The surface that this nanobody covered on its target, a zinc finger CHC2-type domain-containing protein from Acidovorax carolinensis, was made mostly of helices and neighboring loops. It mixed acidic side chains with hydrophobic ones and with glycines, which leave the backbone open to a partner.

Target sequence: MAFDRNQLPHPEDYYRDCGLRLEGQGKWRKTCCSFCDYHTMRINVKTGAYVCTDCDASGESILDHHMELTGADEVQAAKGLGAWWHAPGASSARLEVRHGL

Starting nanobody: QVQLQESGGGLVQAGGSLRLSCAVSGIDRPFNFMYWYRQAPGKQRELVAIIFLSGKANYADSAKGRFTISRDNTKNTVYLQMDNLKPEDTAVYYCNAILRRTPYWGQGTQVTVSS

Predicted structure:
């Protein structure tokens, strides 16, 4: 069984749990950058994508954010977010989540 | 200089409890989260628990129901309460925090659980 995206927190909750104050409305919000401390990071509260216009930190998900911030690999980052990596065969199972369940 | 120092490890019999502390100094703002990791001899370092700035926590399956992570922001300290300890919990426990992409690690504290 592969990494279960359904166990990841909602992106908005994740960023707020990290202590970020999300400013603005709509799906893209402004906040302090987790990496450089300038108020130049934008995050997508639907997808978890982030980009900092000052230090160029960027990613497409909260998993990417957590990996970049911590240096953890995908398995350890997923565990930290409350999701986990499953036994070998995970890449095909990602496309077919819970295949064989 | 940001420094992390673990304490509270030691020898305990199975079924016992220990409370680890990770004191943070040299910081003028809270960090987003703190991990507890552990490493047993001959094994890779593994995640035990994480606590976020909000106080939300997640646990490895091996720790769920037995360990509780908490933080005291007035003391800049994070704790790991370990109950119902098992010999498999024997390891060096490390705290880890990230500030501005820089990882900070403590030196580790040994936990030994005898049967």
């Amino acid at each position: 069984m592969a990494f279960d995206r359904n166990q990841l927190p909602h992106p908005e909750d994740y960023y707020r749990d990290c202590g970020l104050r999300l400013e603005g409305q709509g799906k893209w919000r402004k906040t302090c950058c987790s990496f450089c401390d300038y108020h130049t990071m934008r995050i997508n509260v639907k997808t978890g994508a982030y980009v900092c216009t000052d230090c160029d930190a960027s990613g497409e998900s909260i998993l990417d954010h957590h990996m970049e911030l911590t240096g953890a690999d995908e398995v350890q980052a997923a565990k930290g977010l409350g999701a986990w990596w499953h036994a070998p065969g995970a890449s095909s199972a990602r496309l077919e989540v819970r295949h064989g369940l | 200089q940001v420094q992390l120092q673990e304490s509270g490890g030691g020898l305990v019999q199975a079924g016992g409890s220990l409370r680890l502390s990770c004191a943070v100094s040299g910081i003028d703002r809270p960090f987003n989260f703190m991990y507890w990791y552990r490493q047993a001899p001959g094994k890779q370092r593994e995640l035990v628990a994480i606590i976020f700035l909000s106080g939300k926590a997640n646990y490895a399956d091996s720790a769920k129901g037995r360990f509780t992570i908490s933080r005291d922001n007035t003391k800049n300290t994070v704790y790991l309460q370990m109950d119902n300890l098992k010999p498999e919990d024997t390891a060096v426990y490390y705290c880890n925090a990230i500030l501005r992409r820089t990882p900070y690690w403590g030196q580790g504290t040994q936990v030994t659980v005898s049967s």

Residues are numbered sequentially along each chain, without an antibody numbering scheme. Every reported effect rests on how a structure prediction model scored the interface, so structures and outcomes alike are computed rather than measured. Each trial was built on, and compared with, the best design so far, called the parent sequence.

The first trial made two substitutions in CDR3, R100H and R101V, and predicted binding was much weaker. The binder's R100 had formed a salt bridge with target D37, while R101 had bridged to E68 and lain against F35. The variant could not be placed with confidence. Losing both positive charges opposite acidic residues is a plausible cause, though their shares could not be separated.

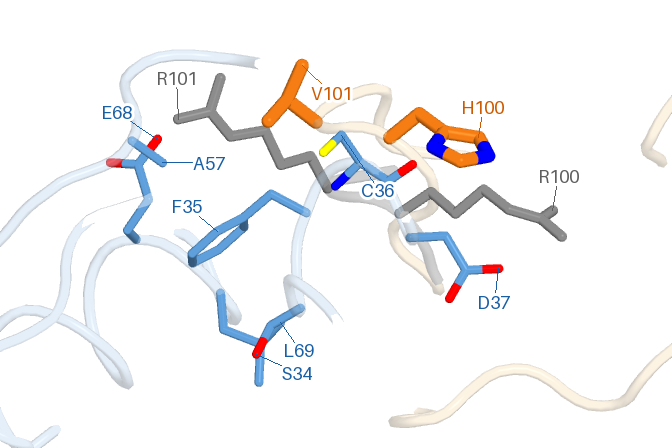
R100H and R101V near target F35, D37 and E68, with old side chains in gray, new ones in orange and target residues in blue. The close-ups each come from a single predicted structure, whose polar contacts are dashed; some don't hold up in repeat predictions, and the text doesn't count them.

Trial 2 combined I50F and L53I in CDR2, for a large predicted loss. The binder's I50 had rested on target G80, and L53 had touched C18 and G19 while making a backbone hydrogen bond with D17. No reliable pose emerged. A ring may have been too bulky against G80, or isoleucine's branching may have disturbed the loop.

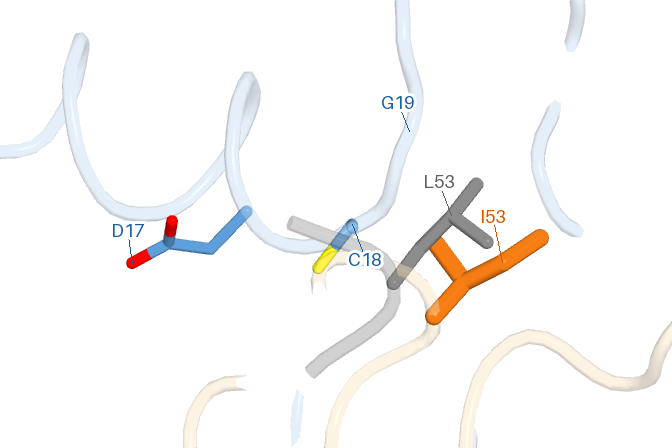
L53I beside target D17, C18 and G19.

The calculation strongly disfavored trial 3, F33S in CDR1 with R100V in CDR3. The binder's F33 had covered H66, L69 and T70 on a target helix, a patch too broad for serine, and valine could not replace the salt bridge to D37. Either change might explain why the model found no convincing complex.

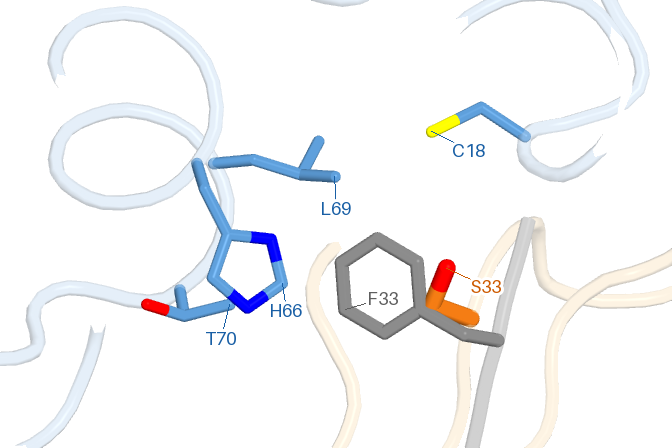
F33S with target C18, H66, L69 and T70.

In trial 4, the lone CDR2 substitution F52Y sharply reduced predicted binding. Phenylalanine had nestled against target Y14, D17 and C18, and with tyrosine the binding mode became uncertain. Since the two differ by only a hydroxyl, the site probably had no room or hydrogen-bond partner for it.

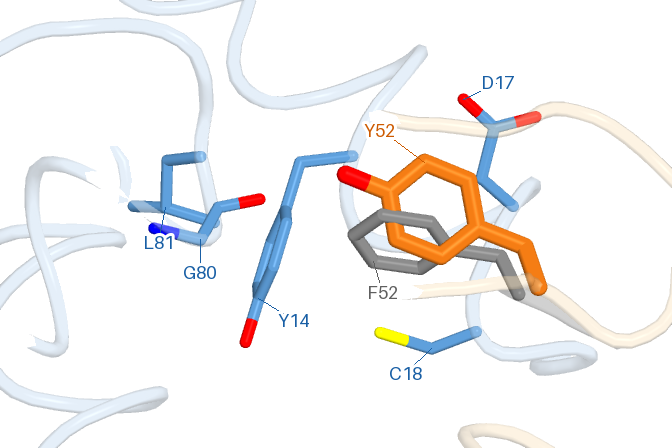
F52Y, laid onto the earlier design's pose, among target Y14, D17, C18, G80 and L81.

S54G, also in CDR2, made trial 5 far inferior by the score. Serine had held target D17 with both a backbone and a side-chain hydrogen bond. Glycine lacks the hydroxyl and makes a loop more flexible, and either may have left the variant without a dependable pose.

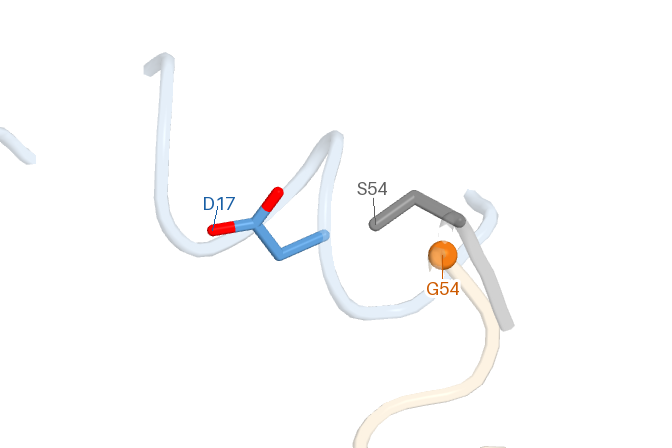
S54G next to target D17.

Trial 6 introduced N32M in CDR1, and predicted binding was greatly improved. Asparagine had touched target C18 and hydrogen bonded to its backbone. Methionine gave up that bond but reached across C18, L20 and S34. The longer, nonpolar side chain apparently suited this patch well enough to outweigh both the lost bond and the loss of a salt bridge from binder K56 to target D17. N32M was carried forward.

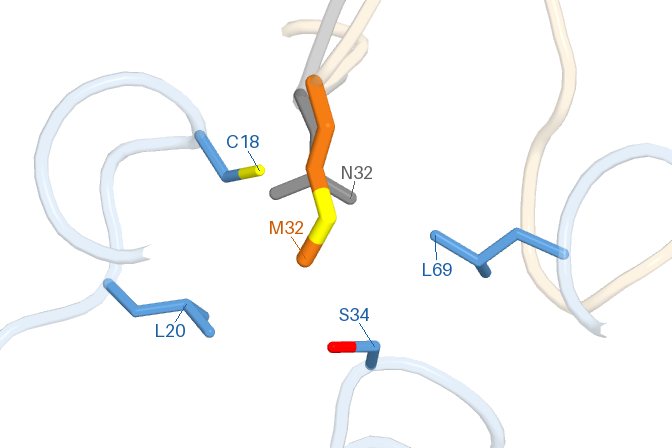
N32M among target C18, L20, S34 and L69.

Pairing L53R in CDR2 with R100Y in CDR3 gave a predicted loss in trial 7. The binder's R53 kept the backbone bond with target D17 and the contact with G19, but no longer touched C18. Its Y100 still reached D37, with a neutral hydrogen bond in place of the salt bridge. Either change could have been costly.

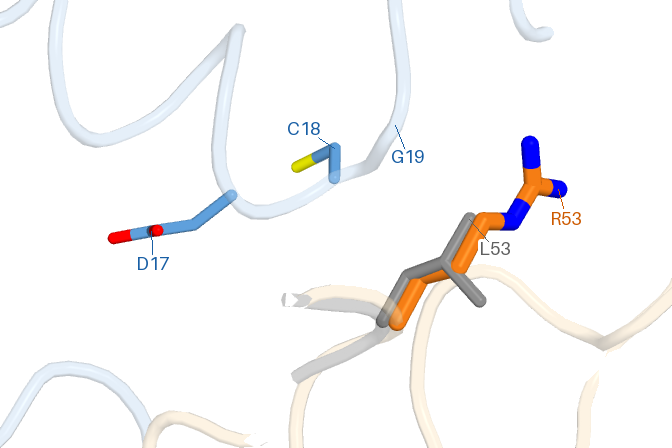
L53R beside target D17, C18 and G19.

Trial 8, S54V in CDR2 with R100M in CDR3, was disfavored by the calculation. Valine retained the backbone bond to target D17 but had no hydroxyl for the second one. Methionine spread over target F35, C36 and D37 without a salt bridge, and the binder's M32 lost touch with S34. The added packing seemingly did not repay the lost polar contacts.

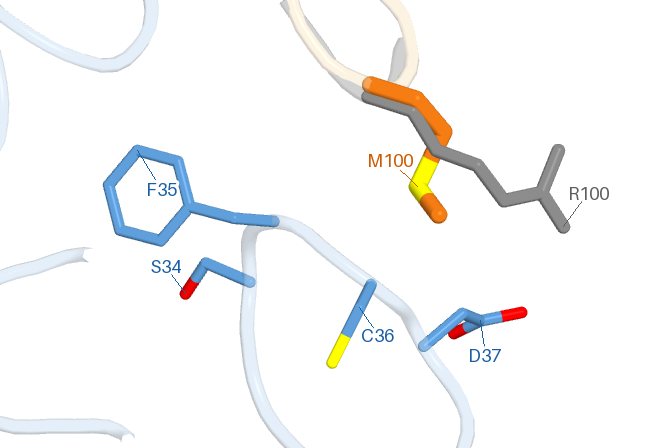
R100M against target S34, F35, C36 and D37.

Predicted binding fell steeply in trial 9 with N58Q in CDR2. Asparagine had hydrogen bonded to the backbone of target G80 and touched G82 and W85. Glutamine lay against L81 and G82 without that bond, and the return of binder K56's salt bridge to D17 did not compensate. The same amide on a longer stem was probably out of position for the backbone.

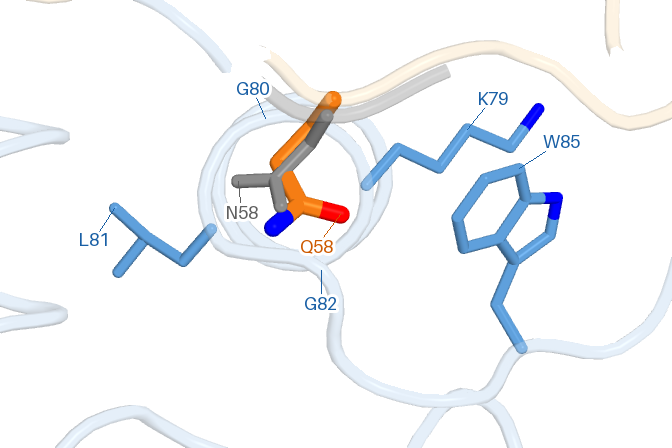
N58Q near target G80, L81, G82 and W85.

Trial 10 changed CDR2 twice, with F52Q and S54H, and the result was a large predicted loss. In the parent sequence, F52 had sat against target Y14, D17, C18 and L81, and S54 had gripped D17. The variant's placement was unresolved, plausibly because a polar chain replaced the ring while a bulky ring replaced the small hydroxyl group.

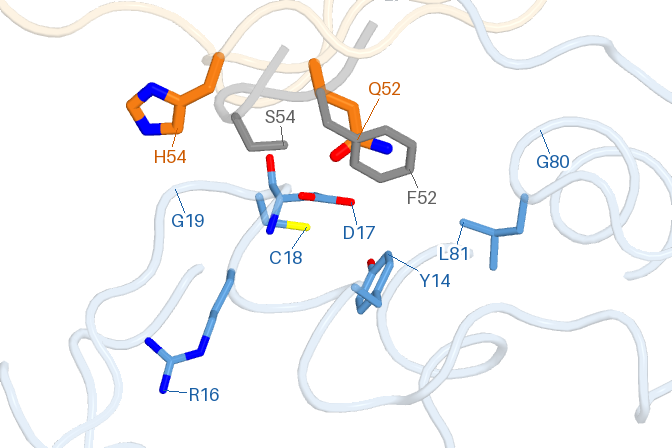
F52Q and S54H near target Y14, D17, C18, G19 and L81.

With Y59F in CDR2 and R101V in CDR3, trial 11 had weaker predicted binding. Valine stayed on target F35 but could not bridge to E68. The binder's Y59 had made a hydrogen bond to W84 through its backbone, whereas F59 made no lasting contact. Binder K56 regained its salt bridge, but M32, F52 and N58 lost contact with target L20, C18 and G82, respectively, suggesting a wider shift.

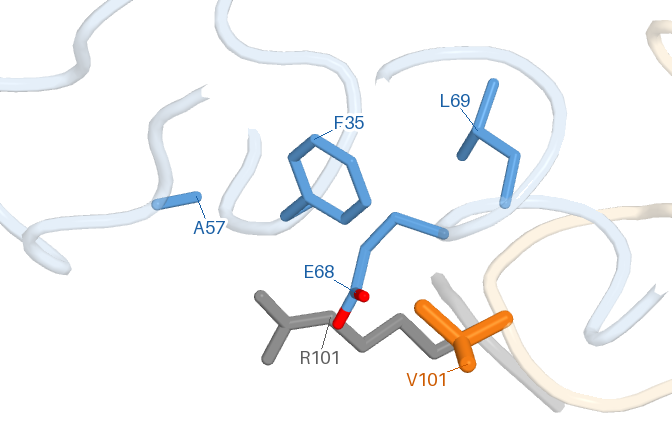
R101V near target F35, E68 and L69.

Trial 12, K56Q in CDR2 with R101S in CDR3, was strongly disfavored by the calculation. Glutamine leaned on target D17 just as lysine had. Serine lost the salt bridge to E68 and only grazed F35 and L69, although binder Y35 gained packing on target H66. The contacts pointed to R101S as the likelier cause, but it was not tested alone.

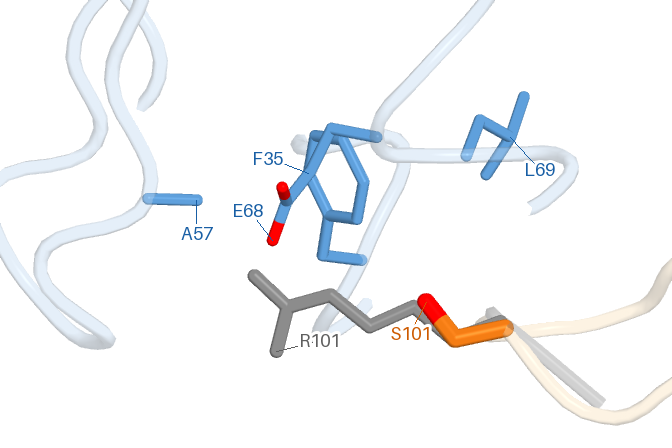
R101S near target F35, E68 and L69.

In trial 13, M32N in CDR1 and R100K in CDR3 greatly reduced predicted binding. Asparagine recovered its bond to the target's C18 backbone but surrendered L20 and S34. Lysine kept the salt bridge to D37 with less packing than arginine. Reversing the gain of trial 6 probably explained much of the drop, leaving lysine's own effect unclear.

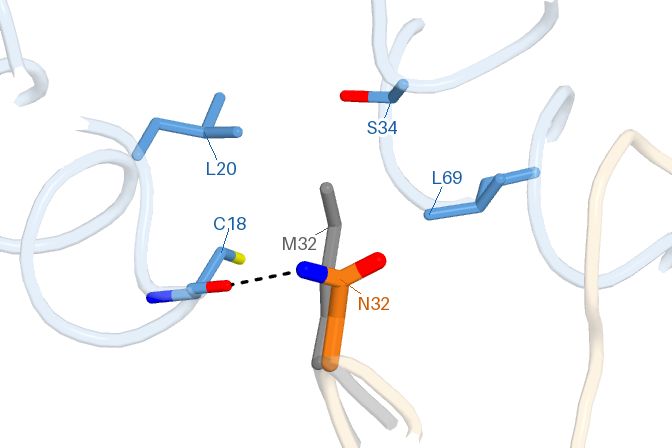
M32N among target C18, L20, S34 and L69.

Trial 14 placed I98S in CDR3 and was superior by the score. Serine touched target T70, as isoleucine had, and the new contacts appeared elsewhere: binder R29 hydrogen bonded to the backbone of target S34, and binder Y35 settled on G80. The smaller side chain may have let neighboring residues seat more closely. I98S joined N32M in the parent sequence.

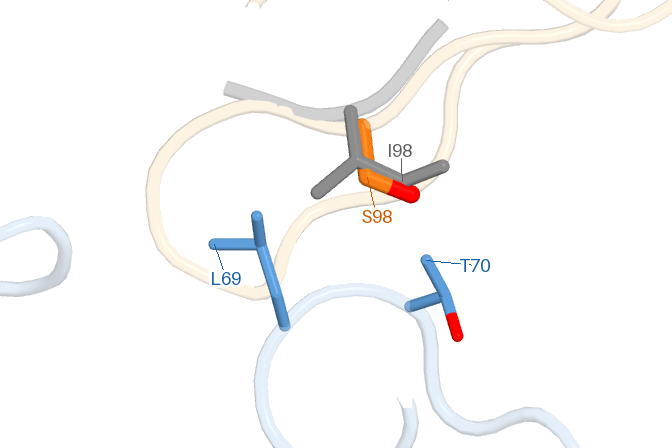
I98S beside target L69 and T70.

F52V in CDR2 and R100L in CDR3 made predicted binding much weaker in trial 15. Valine reached target D17 and C18 but not Y14 or L81, and leucine kept F35 while losing D37. The binder's F33 moved off T70 toward Y14 and L81, as if filling the vacancy, and M32 picked up L69. Both contacts gained in trial 14 disappeared.

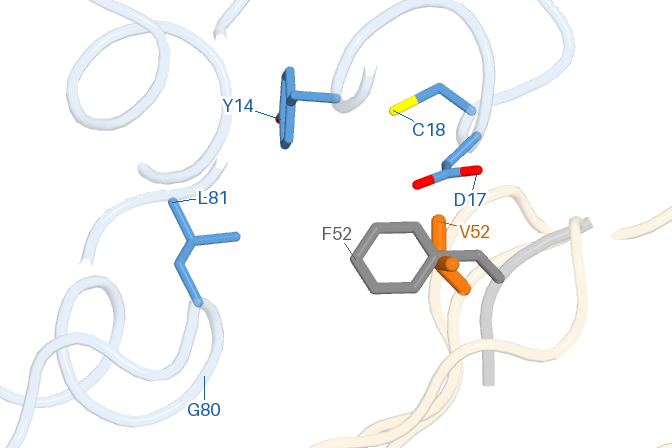
F52V among target Y14, D17, C18 and L81.

Trial 16 brought together F31L in CDR1 and L53D in CDR2, for a predicted gain. Neither residue at binder position 31 made a persistent target contact, and D53 kept leucine's backbone bond with D17 and its packing on C18 and G19. Binder R29 moved its hydrogen bond from the backbone of target S34 to that of C33. These contacts did not explain the gain or assign it to one substitution. Both were carried forward.

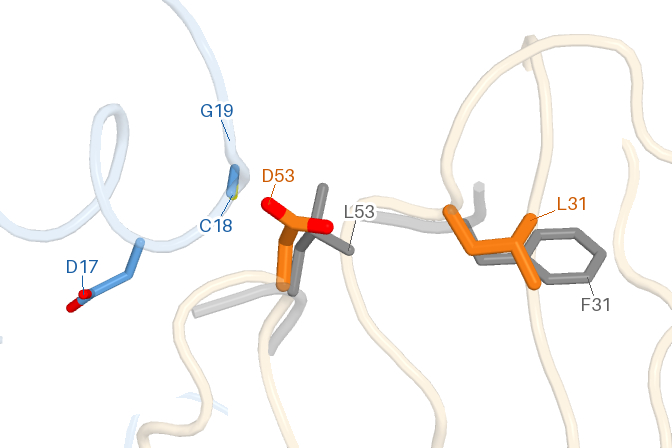
L53D and F31L, with target D17, C18 and G19.

Trial 17, S54E with N58M in CDR2, was inferior by the score. Glutamate kept the backbone bond to target D17 and reached G19, but lost serine's side-chain bond and put like charges close together. Methionine touched L81 without asparagine's bonds to the G80 and L81 backbone. Binder I50 and F52 lost contact with G80 and L81, respectively, and framework L47 moved from target K79 to W84, suggesting that this edge had slipped.

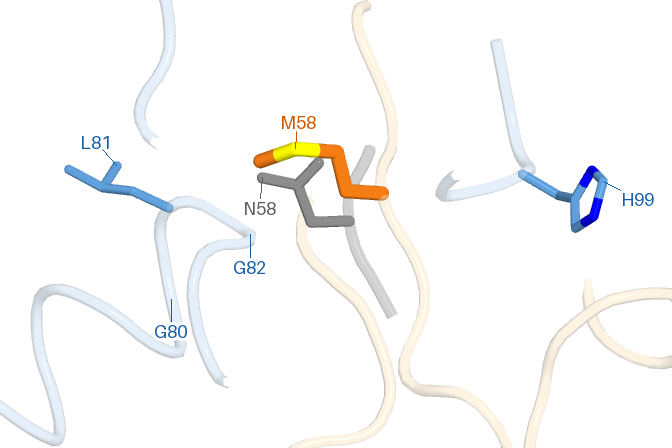
N58M near target G80, L81 and G82.

The best design overall came from trial 16 and carried F31L, N32M, L53D and I98S. Its interface was confidently modelled, and its predicted binding was far stronger than that of the starting nanobody.

Final sequence: QVQLQESGGGLVQAGGSLRLSCAVSGIDRPLMFMYWYRQAPGKQRELVAIIFDSGKANYADSAKGRFTISRDNTKNTVYLQMDNLKPEDTAVYYCNASLRRTPYWGQGTQVTVSS

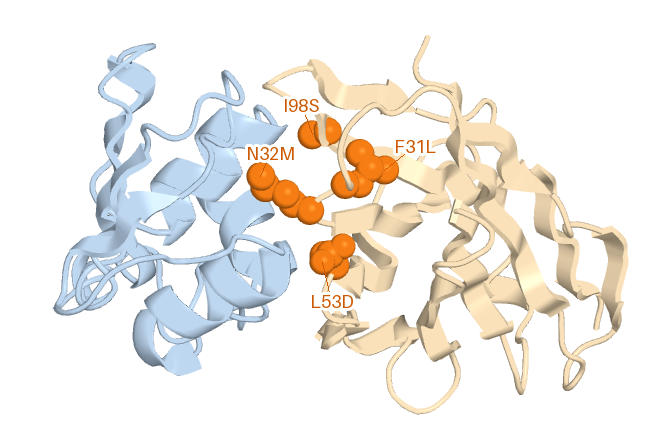
The whole final complex, with the target in pale blue, the binder in pale orange and side chains that differ from the start as orange spheres.

Against this target, the predictions favor a hydrophobic center bordered by well-placed polar contacts. At the center, they favor methionine over asparagine at binder position 32, against target C18 and S34, and phenylalanine at 52, against Y14, D17, C18 and L81. The binder's F33 and Y35 cover the helix bearing H66, though neither was tested alone. Nearby, position 98 does better with a small serine than with isoleucine.

At the border, the predictions favor short hydrogen-bonding side chains: serine at binder position 54 for target D17, and asparagine at 58 for the G80 and L81 backbone. Position 53 bonds through its own backbone and can accommodate leucine or aspartate. Binder arginines 29, 100 and 101 meet target D37 and E68, and every variant replacing R100 or R101 scored worse, although each also carried another substitution.

The changes to avoid, by these predictions, are adding a hydroxyl to the ring at binder position 52, removing the one at 54, lengthening the side chain at 58 and, less certainly, giving up the positive charges of CDR3.